Researcher: The target is ferredoxin from Cyanophyceae, possibly a single domain of it, with this sequence: MSEVSRLQETVNNLALQKIQRHIFLCADQTKPKCCSHEAGVESWNYLKRRLSELKLDQPNSDPSCLVFRTKANCLRVCCSGPILLIYPEGVWYQKATPEVIERIIQEHLLNNCLVEEYLFLHRCLPNSELQTDQVP

The starting nanobody, numbered sequentially along its chain, is: QVQLQESGGGLVQAGGSLRLSCAASGTIDDNYDGGWYRQAPGKEREFVATIISSGFKTYADSVKGRFTISRDNAKNTVYLQMNSLKPEDTAVYYCAVTLLSRGRKTYWGQGTQVTVSS

Predicted starting complex, target first:
């Protein structure tokens, strides 16, 4: 199996072209500036478990709800953590403890409502000027 | 199939208490999330509280310290104890149950009215 075939199989298995939302959480940091290392790990484990329990991270469930997640060493916001960022909306949440993450799941992910109490920035990124050729 | 029956709503004076119940019937196991939402006239529905299958509880900031969510797995019932009620708590309260063992299917109750007079 070629390296290209393995990449394509991975893309298909994760359904990367169908992702509706991508969550980035500042966790497991080398330097715990936004929050303690323990707090970041706790929030990451909660997010991972809950998305799995709700099948929001599974490509074969409801593709209109598919959510991808990434643990980020640093999001450069060095206060009021854990910091949680959601694209494509460009929504930044502070103090993303397990309790706040559950509200984000219930209100934002499942019901398309912002969790205003913990929102500190809402910035949808501008469109790219790159060519629209198909990505392999 | 799961049906949800809410009860316990009514009229109460400010400072009073009510306990809402949401009884689930039909084919159900203990692997579910329970929750309460509310909607005041002319407003969007808002989150109140959840209790997930592991027992972890989450509350909206506006009700924290006054409301307590709980569940009784033997009766497949989710409760919301509402203390120190305020006129702004006036709303229709909806129960929601999400079954985790059946591909994340969410069931909603028909709602129960809570009215808090000053």
């Amino acid at each position: 199996m070629s390296e290209v075939s393995r990449l394509q199989e991975t893309v298909n298995n994760l359904a990367l072209q169908k992702i509706q939302r991508h969550i980035f959480l500042c966790a497991d940091q080398t330097k715990p500036k936004c929050c303690s290392h323990e707090a970041g790990v706790e929030s990451w484990n909660y997010l991972k478990r809950r998305l799995s329990e709700l099948k929001l991270d599974q490509p074969n469930s409801d593709p209109s709800c598919l959510v991808f997640r990434t643990k980020a060493n640093c999001l450069r916001v060095c206060c009021s953590g854990p910091i949680l960022l959601i694209y494509p909306e460009g929504v930044w949440y502070q103090k993303a403890t397990p309790e706040v993450i559950e509200r984000i799941i219930q209100e934002h992910l499942l019901n398309n409502c912002l969790v205003e109490e913990y929102l500190f920035l809402h910035r949808c990124l501008p469109n790219s000027e790159l060519q629209t050729d198909q990505v392999p | 199939q799961v049906q949800l029956q809410e009860s316990g709503g009514g009229l109460v004076q400010a400072g009073g208490s009510l306990r809402l119940s949401c009884a689930a019937s039909g084919t159900i196991d203990d692997n579910y999330d329970g929750g309460w939402y509310r909607q005041a006239p002319g407003k969007e529905r808002e989150f109140v509280a959840t209790i997930i299958s592991s027992g972890f509880k989450t509350y909206a900031d506006s009700v924290k310290g006054r409301f307590t969510i709980s569940r009784d797995n033997a009766k497949n019932t989710v409760y919301l104890q509402m203390n120190s009620l305020k006129p702004e708590d006036t709303a229709v309260y909806y129960c929601a149950v999400t079954l985790l063992s059946r591909g994340r299917k969410t069931y909603w109750g028909q709602g129960t009215q809570v009215t808090v007079s000053s």

Modeller: Every structure and binding outcome here comes from computation, with nothing measured.

Researcher: What happens with T58→M in the binder's CDR2, plus G103→D and R104→V in CDR3?

Modeller: Predicted binding is sharply reduced, and the variant has no reliable pose. In the starting design, T58 rests against the target's helical E99, E102 and R103, while the binder's G103 only grazes the target's K55. R104 hydrogen-bonds to the backbone of the target's L54 and lies against L54 and L56. Valine cannot make that side-chain bond and methionine may crowd the helix, but their effects cannot be separated.

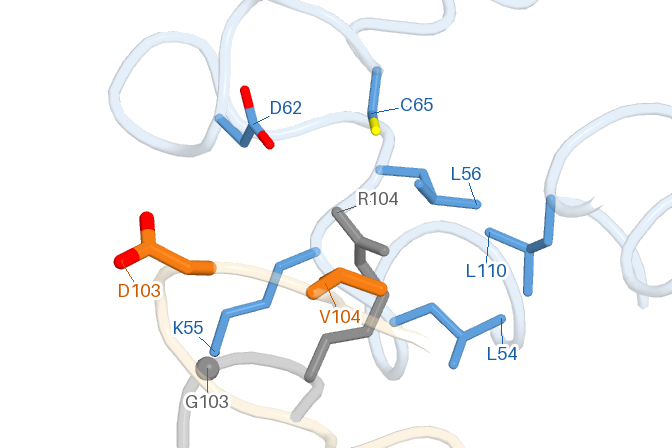
R104→V and G103→D near the target's L54, K55 and L56, with old side chains gray, new ones orange and target residues blue. Here and below, any dashes link polar atoms that lie close in one sampled model; some don't hold up in repeat predictions, and the text doesn't count them.

Researcher: And K57→T alone, in CDR2?

Modeller: Predicted binding is essentially unchanged. Neither lysine nor threonine keeps a steady contact with the target, which probably explains the tolerance. Elsewhere, the binder's I52 gains packing against the target's E102, while its T50 and L100 lose contact with the target's Q106 and E53, respectively. The starting design remains the running best.

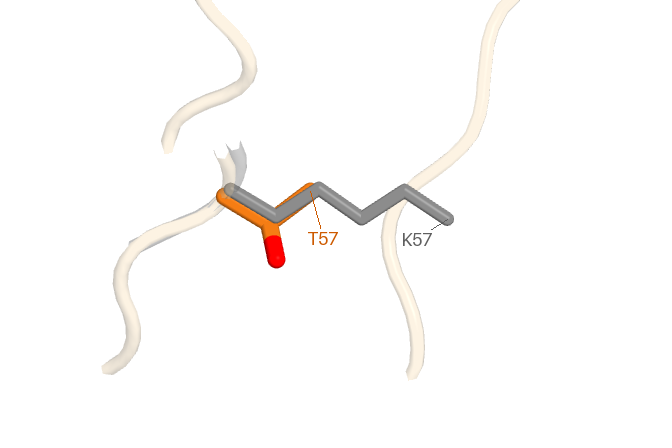
K57→T, with no target residue close enough to be drawn.

Researcher: How about I52→Y and F56→K in CDR2, with T98→L in CDR3?

Modeller: That is a much poorer predicted binder, with no convincing placement on the target. The binder's I52 originally leans on the target's R50, F56 covers the target's Y46, P98 and E99, and T98 just brushes the target's L54. An aromatic ring is a natural partner for tyrosine and proline, so trading it for lysine may be costly, although the bulkier residues at 52 and 98 could also be responsible.

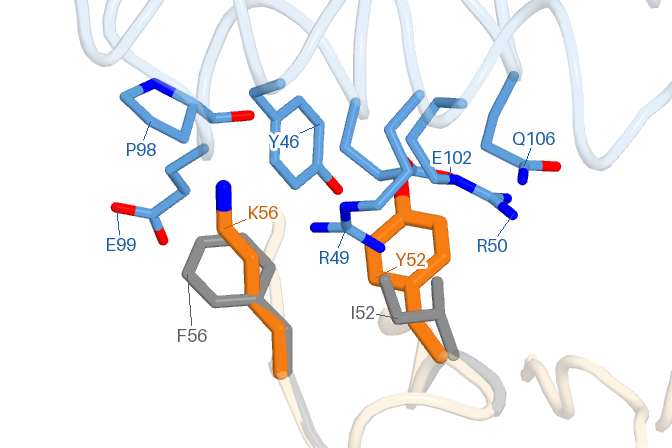
I52→Y and F56→K overlaid on the earlier pose, near the target's Y46, R50, P98 and E99.

Researcher: What about D33→S in CDR1, T58→P in CDR2 and L100→Y in CDR3?

Modeller: Predicted affinity is far lower, and the pose becomes uncertain. Serine lacks the charge behind D33's salt bridge with the target's R50. Proline restricts the backbone where T58 meets the target helix, and tyrosine puts a large ring where L100 packs against the target's E53. Any of these could account for the loss.

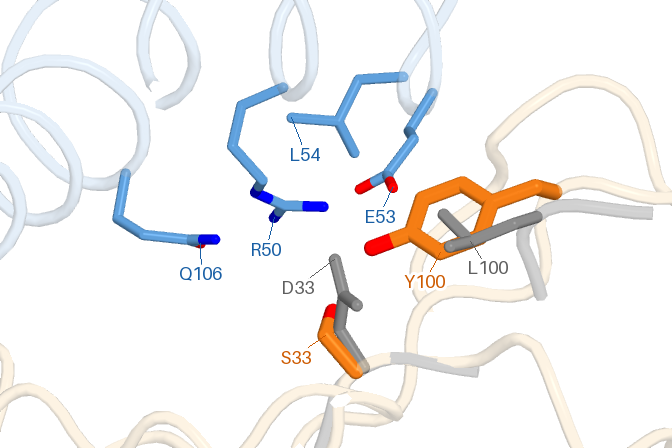
L100→Y and D33→S overlaid on the earlier pose, beside the target's R50, E53, L54 and Q106.

Researcher: Suppose the binder takes I52→R and R104→M.

Modeller: Predicted binding is greatly reduced, with no trustworthy complex. Arginine at 52 would bring a positive charge beside the target's R50, where isoleucine offers neutral packing. Methionine keeps some of R104's length but lacks its hydrogen-bond donors for the target's L54 backbone. Both explanations are plausible, and neither is tested separately here.

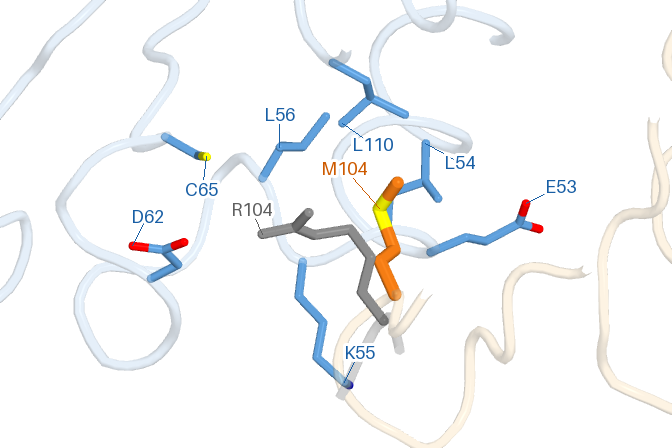
R104→M overlaid on the earlier pose, near the target's L54, K55, L56 and D62.

Researcher: How does I52→E fare, together with L100→Y?

Modeller: It makes a far poorer predicted binder, again without a dependable pose. Glutamate might pair with the target's R50, but it would also sit near the target's E102 and give up isoleucine's nonpolar surface. Tyrosine again replaces the leucine that meets the target's E53, so glutamate cannot take the blame alone.

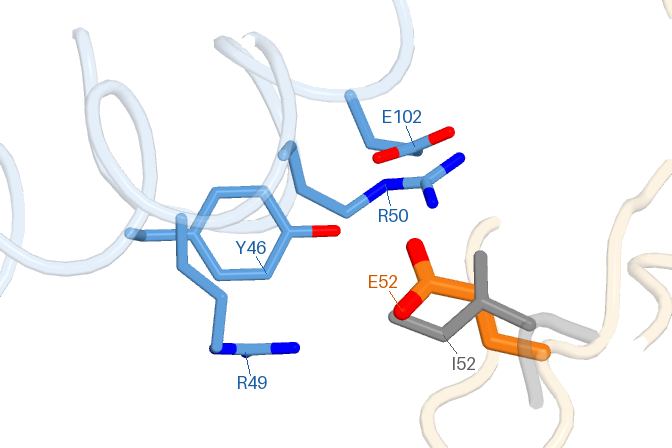
I52→E overlaid on the earlier pose, among the target's Y46, R49, R50 and E102.

Researcher: What do F56→Y and T58→I do in CDR2?

Modeller: They leave predicted affinity much lower, and no pose is well supported. Tyrosine adds a hydroxyl to the ring lying on the target's Y46, P98 and E99. Isoleucine is larger and less polar than the threonine facing the target's E99, E102 and R103. This surface may leave little spare room, though either mutation could be the problem. The starting design is still the running best.

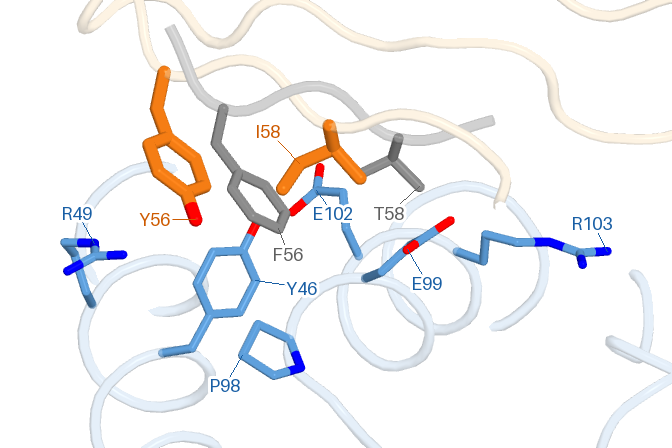
T58→I and F56→Y beside the target's Y46, P98, E99, E102 and R103.

Researcher: And T58→A by itself?

Modeller: Predicted binding is greatly improved. Where threonine touches the target's E99, E102 and R103, alanine packs only against E102, and the binder's I52 now reaches E102 too. A smaller side chain may let CDR2 settle more comfortably against the helix. That would fit the poor variants carrying methionine, isoleucine or rigid proline here, although each had other mutations. This becomes the running best.

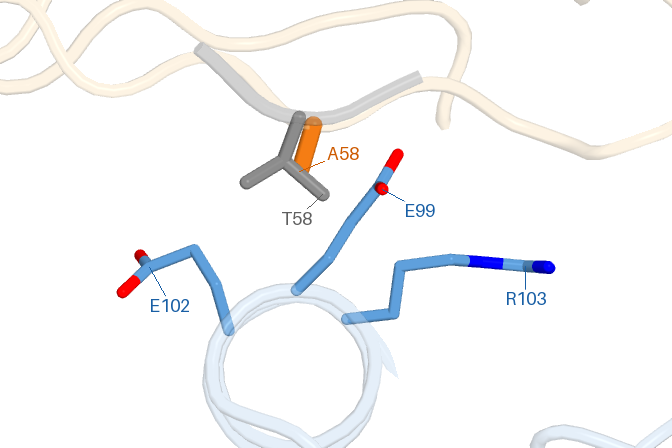
T58→A facing the target's E99, E102 and R103.

Researcher: On that background, what about I52→F and F56→H in CDR2, with R104→L in CDR3?

Modeller: Predicted affinity falls steeply, and the binder has no clear placement. In the running best, I52 fits against the target's Y46, R50 and E102, where phenylalanine may be too bulky. Histidine offers a smaller, more polar ring than F56 to the target's Y46 and P98. Leucine can supply neither R104's hydrogen bond to the target's L54 nor the salt bridge it makes with the target's D62 in this background. The individual costs are unknown.

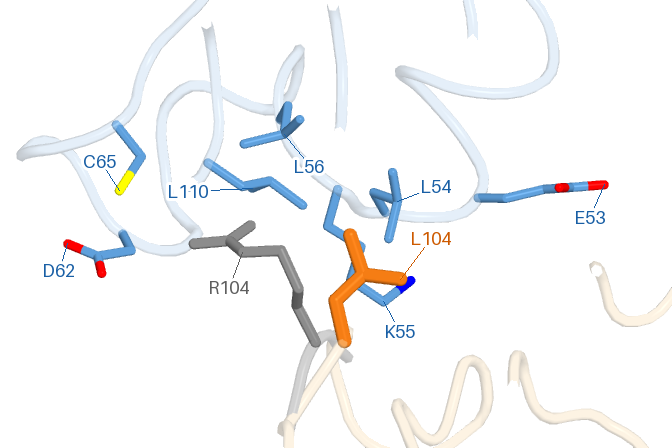
R104→L overlaid on the earlier pose, near the target's L54, L56, D62 and L110.

Researcher: What comes of pairing K57→T in CDR2 with R102→G in CDR3?

Modeller: The pair gives a better predicted binder. Binder position 57 only skims the target's E99, before and after. The binder's R102 has no stable contact, whereas G102 makes a backbone hydrogen bond to the target's loop residue K55. Glycine's flexibility may let CDR3 adopt the necessary shape. K57→T was neutral earlier, which points toward glycine, but that was on a different background. Both mutations enter the running best.

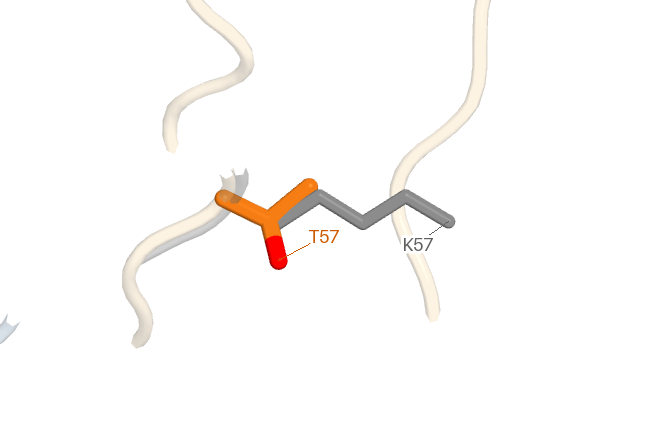
K57→T, shown without target residues because none lies near enough.

Researcher: How about A58→N in CDR2, with T98→F and R104→M in CDR3?

Modeller: Predicted binding is heavily reduced, with no credible pose. Asparagine restores bulk where alanine meets the target's E102, and phenylalanine adds a ring where T98 lightly touches the target's L54. Methionine might mimic R104's packing, here against the target's L54 and L110, but not its hydrogen bond. Crowding and the missing bond may both contribute.

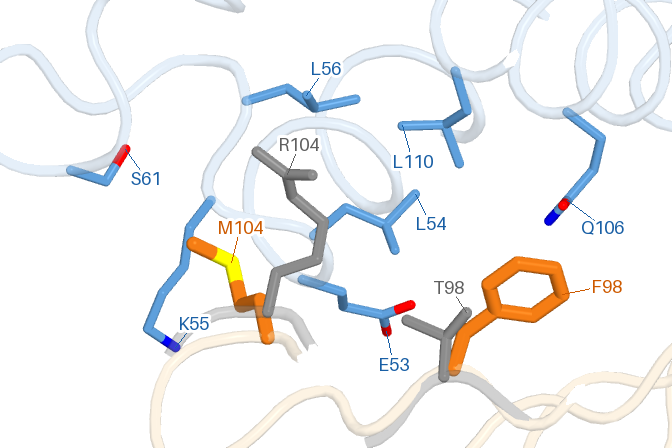
R104→M and T98→F overlaid on the earlier pose, near the target's L54, Q106 and L110.

Researcher: And S53→A in CDR2, with T98→I and G103→R in CDR3?

Modeller: Predicted affinity is higher. Binder positions 53 and 103 have no steady target contact before or after. I98 lightly touches the target's L54, Q106 and L110, whereas threonine reaches only L54, so a modest nonpolar extension may suit those leucines. The binder's T50 also gains packing against Q106, while its framework D61 loses a backbone hydrogen bond to the target's E117. These small shifts do not clearly explain the gain or single out a mutation. All three join the running best.

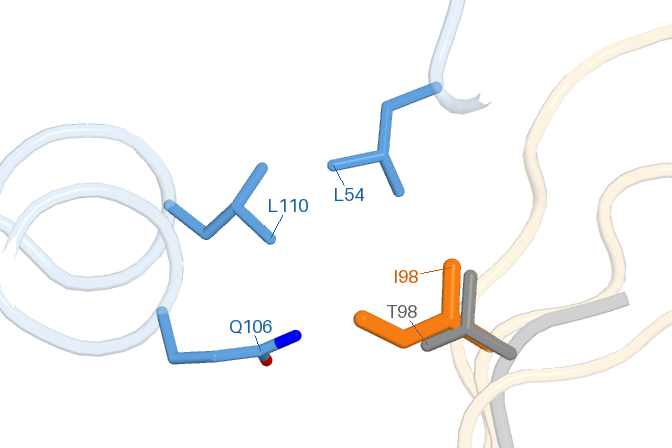
T98→I beside the target's L54, Q106 and L110.

Researcher: What does R104→Y do alone in CDR3?

Modeller: It produces a much poorer predicted binder. Arginine packs against the target's L54 and hydrogen-bonds to its backbone, while tyrosine loses both interactions and rests on the target's L110. As this is the only mutation, the loss traces to position 104. Aromatic packing apparently cannot replace arginine's long reach and polar tip.

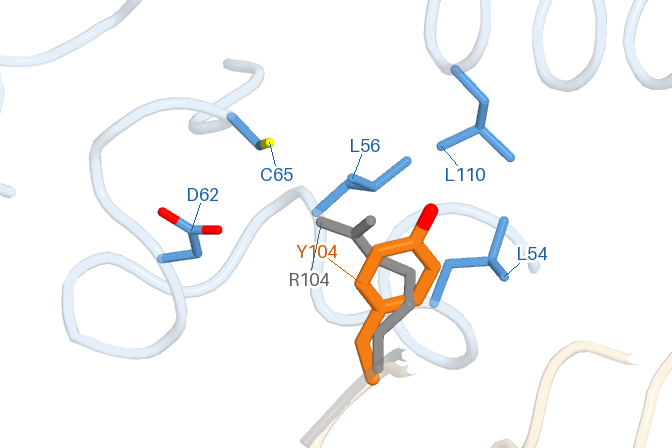
R104→Y among the target's L54, L56, D62 and L110.

Researcher: And R104→D?

Modeller: Predicted affinity is far lower than for the running best. Aspartate packs against the target's K55 but loses arginine's interactions with L54. The binder's G102 also loses its bond to K55, although L100 gains contact with the target's E53. A short acid cannot donate a side-chain hydrogen bond to a backbone carbonyl, and losing arginine's bond is a plausible common cost of all the replacements here.

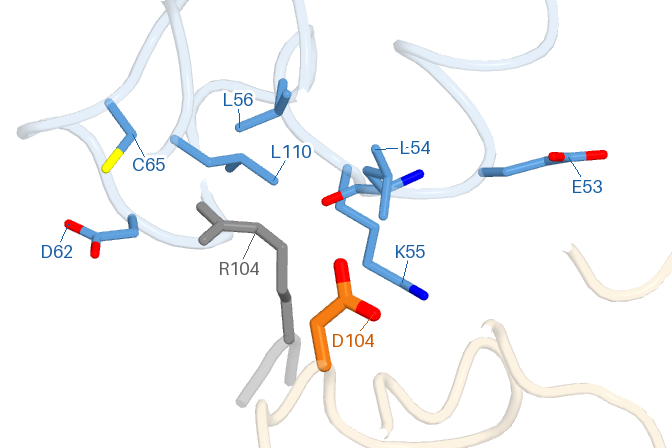
R104→D near the target's E53, L54, K55 and D62.

Researcher: What about I52→K alone in CDR2?

Modeller: Predicted binding is severely reduced, and no reliable pose remains. Isoleucine packs against the target's R50 and E102, probably using the nonpolar parts of those charged side chains. Lysine could attract E102, but it would also face R50 and lacks isoleucine's compact, branched shape. With the poor variants carrying arginine, glutamate, tyrosine or phenylalanine here, this suggests that shape and neutrality both matter, though only lysine was tried alone.

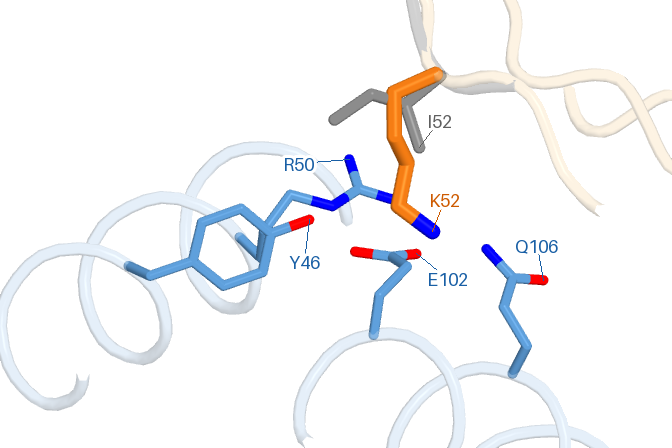
I52→K overlaid on the earlier pose, among the target's Y46, R50, E102 and Q106.

Researcher: Which design is best overall?

Modeller: The one carrying S53→A, K57→T, T58→A, T98→I, R102→G and G103→R. It is a far better predicted binder than the start, with a confidently modelled interface. Its sequence is: QVQLQESGGGLVQAGGSLRLSCAASGTIDDNYDGGWYRQAPGKEREFVATIIASGFTAYADSVKGRFTISRDNAKNTVYLQMNSLKPEDTAVYYCAVILLSGRRKTYWGQGTQVTVSS

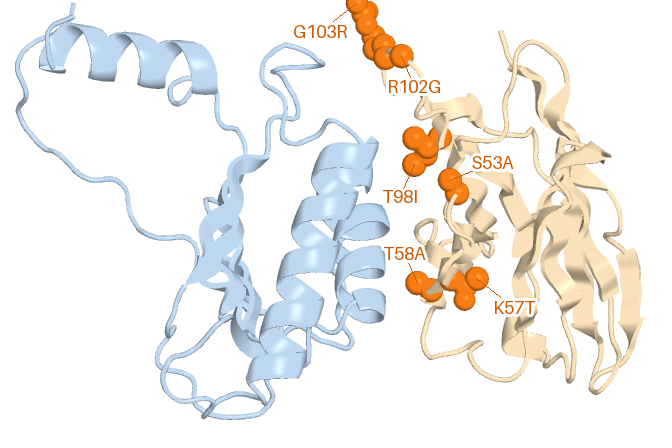
The whole final complex, with the target pale blue, the binder pale orange and side chains that differ from the start as orange spheres.

Researcher: So what does this target want from a binder?

Modeller: The predictions favor close packing of CDR2 against the target's helices: compact, nonpolar I52 against R50 and E102, aromatic F56 over Y46, P98 and E99, and small A58 against E102. In CDR3, they favor R104 bonding to the target's L54 backbone, with flexible G102 and L100 making backbone hydrogen bonds to the target's K55. Moderately sized, nonpolar I98 is compatible with this arrangement.

Around these, the binder's D33, D61 and K64 form salt bridges with the target's R50, R103 and E99, respectively, and framework F47 lies on the target's R103, Q106 and E107. These roles rest on modelled contacts, since none of those binder residues was mutated alone.

The evidence is firmest for keeping alanine at binder position 58, isoleucine at 52 and arginine at 104. More tentatively, the predictions argue against any charge or ring at 52, added bulk at 58, and replacing F56, L100 or D33.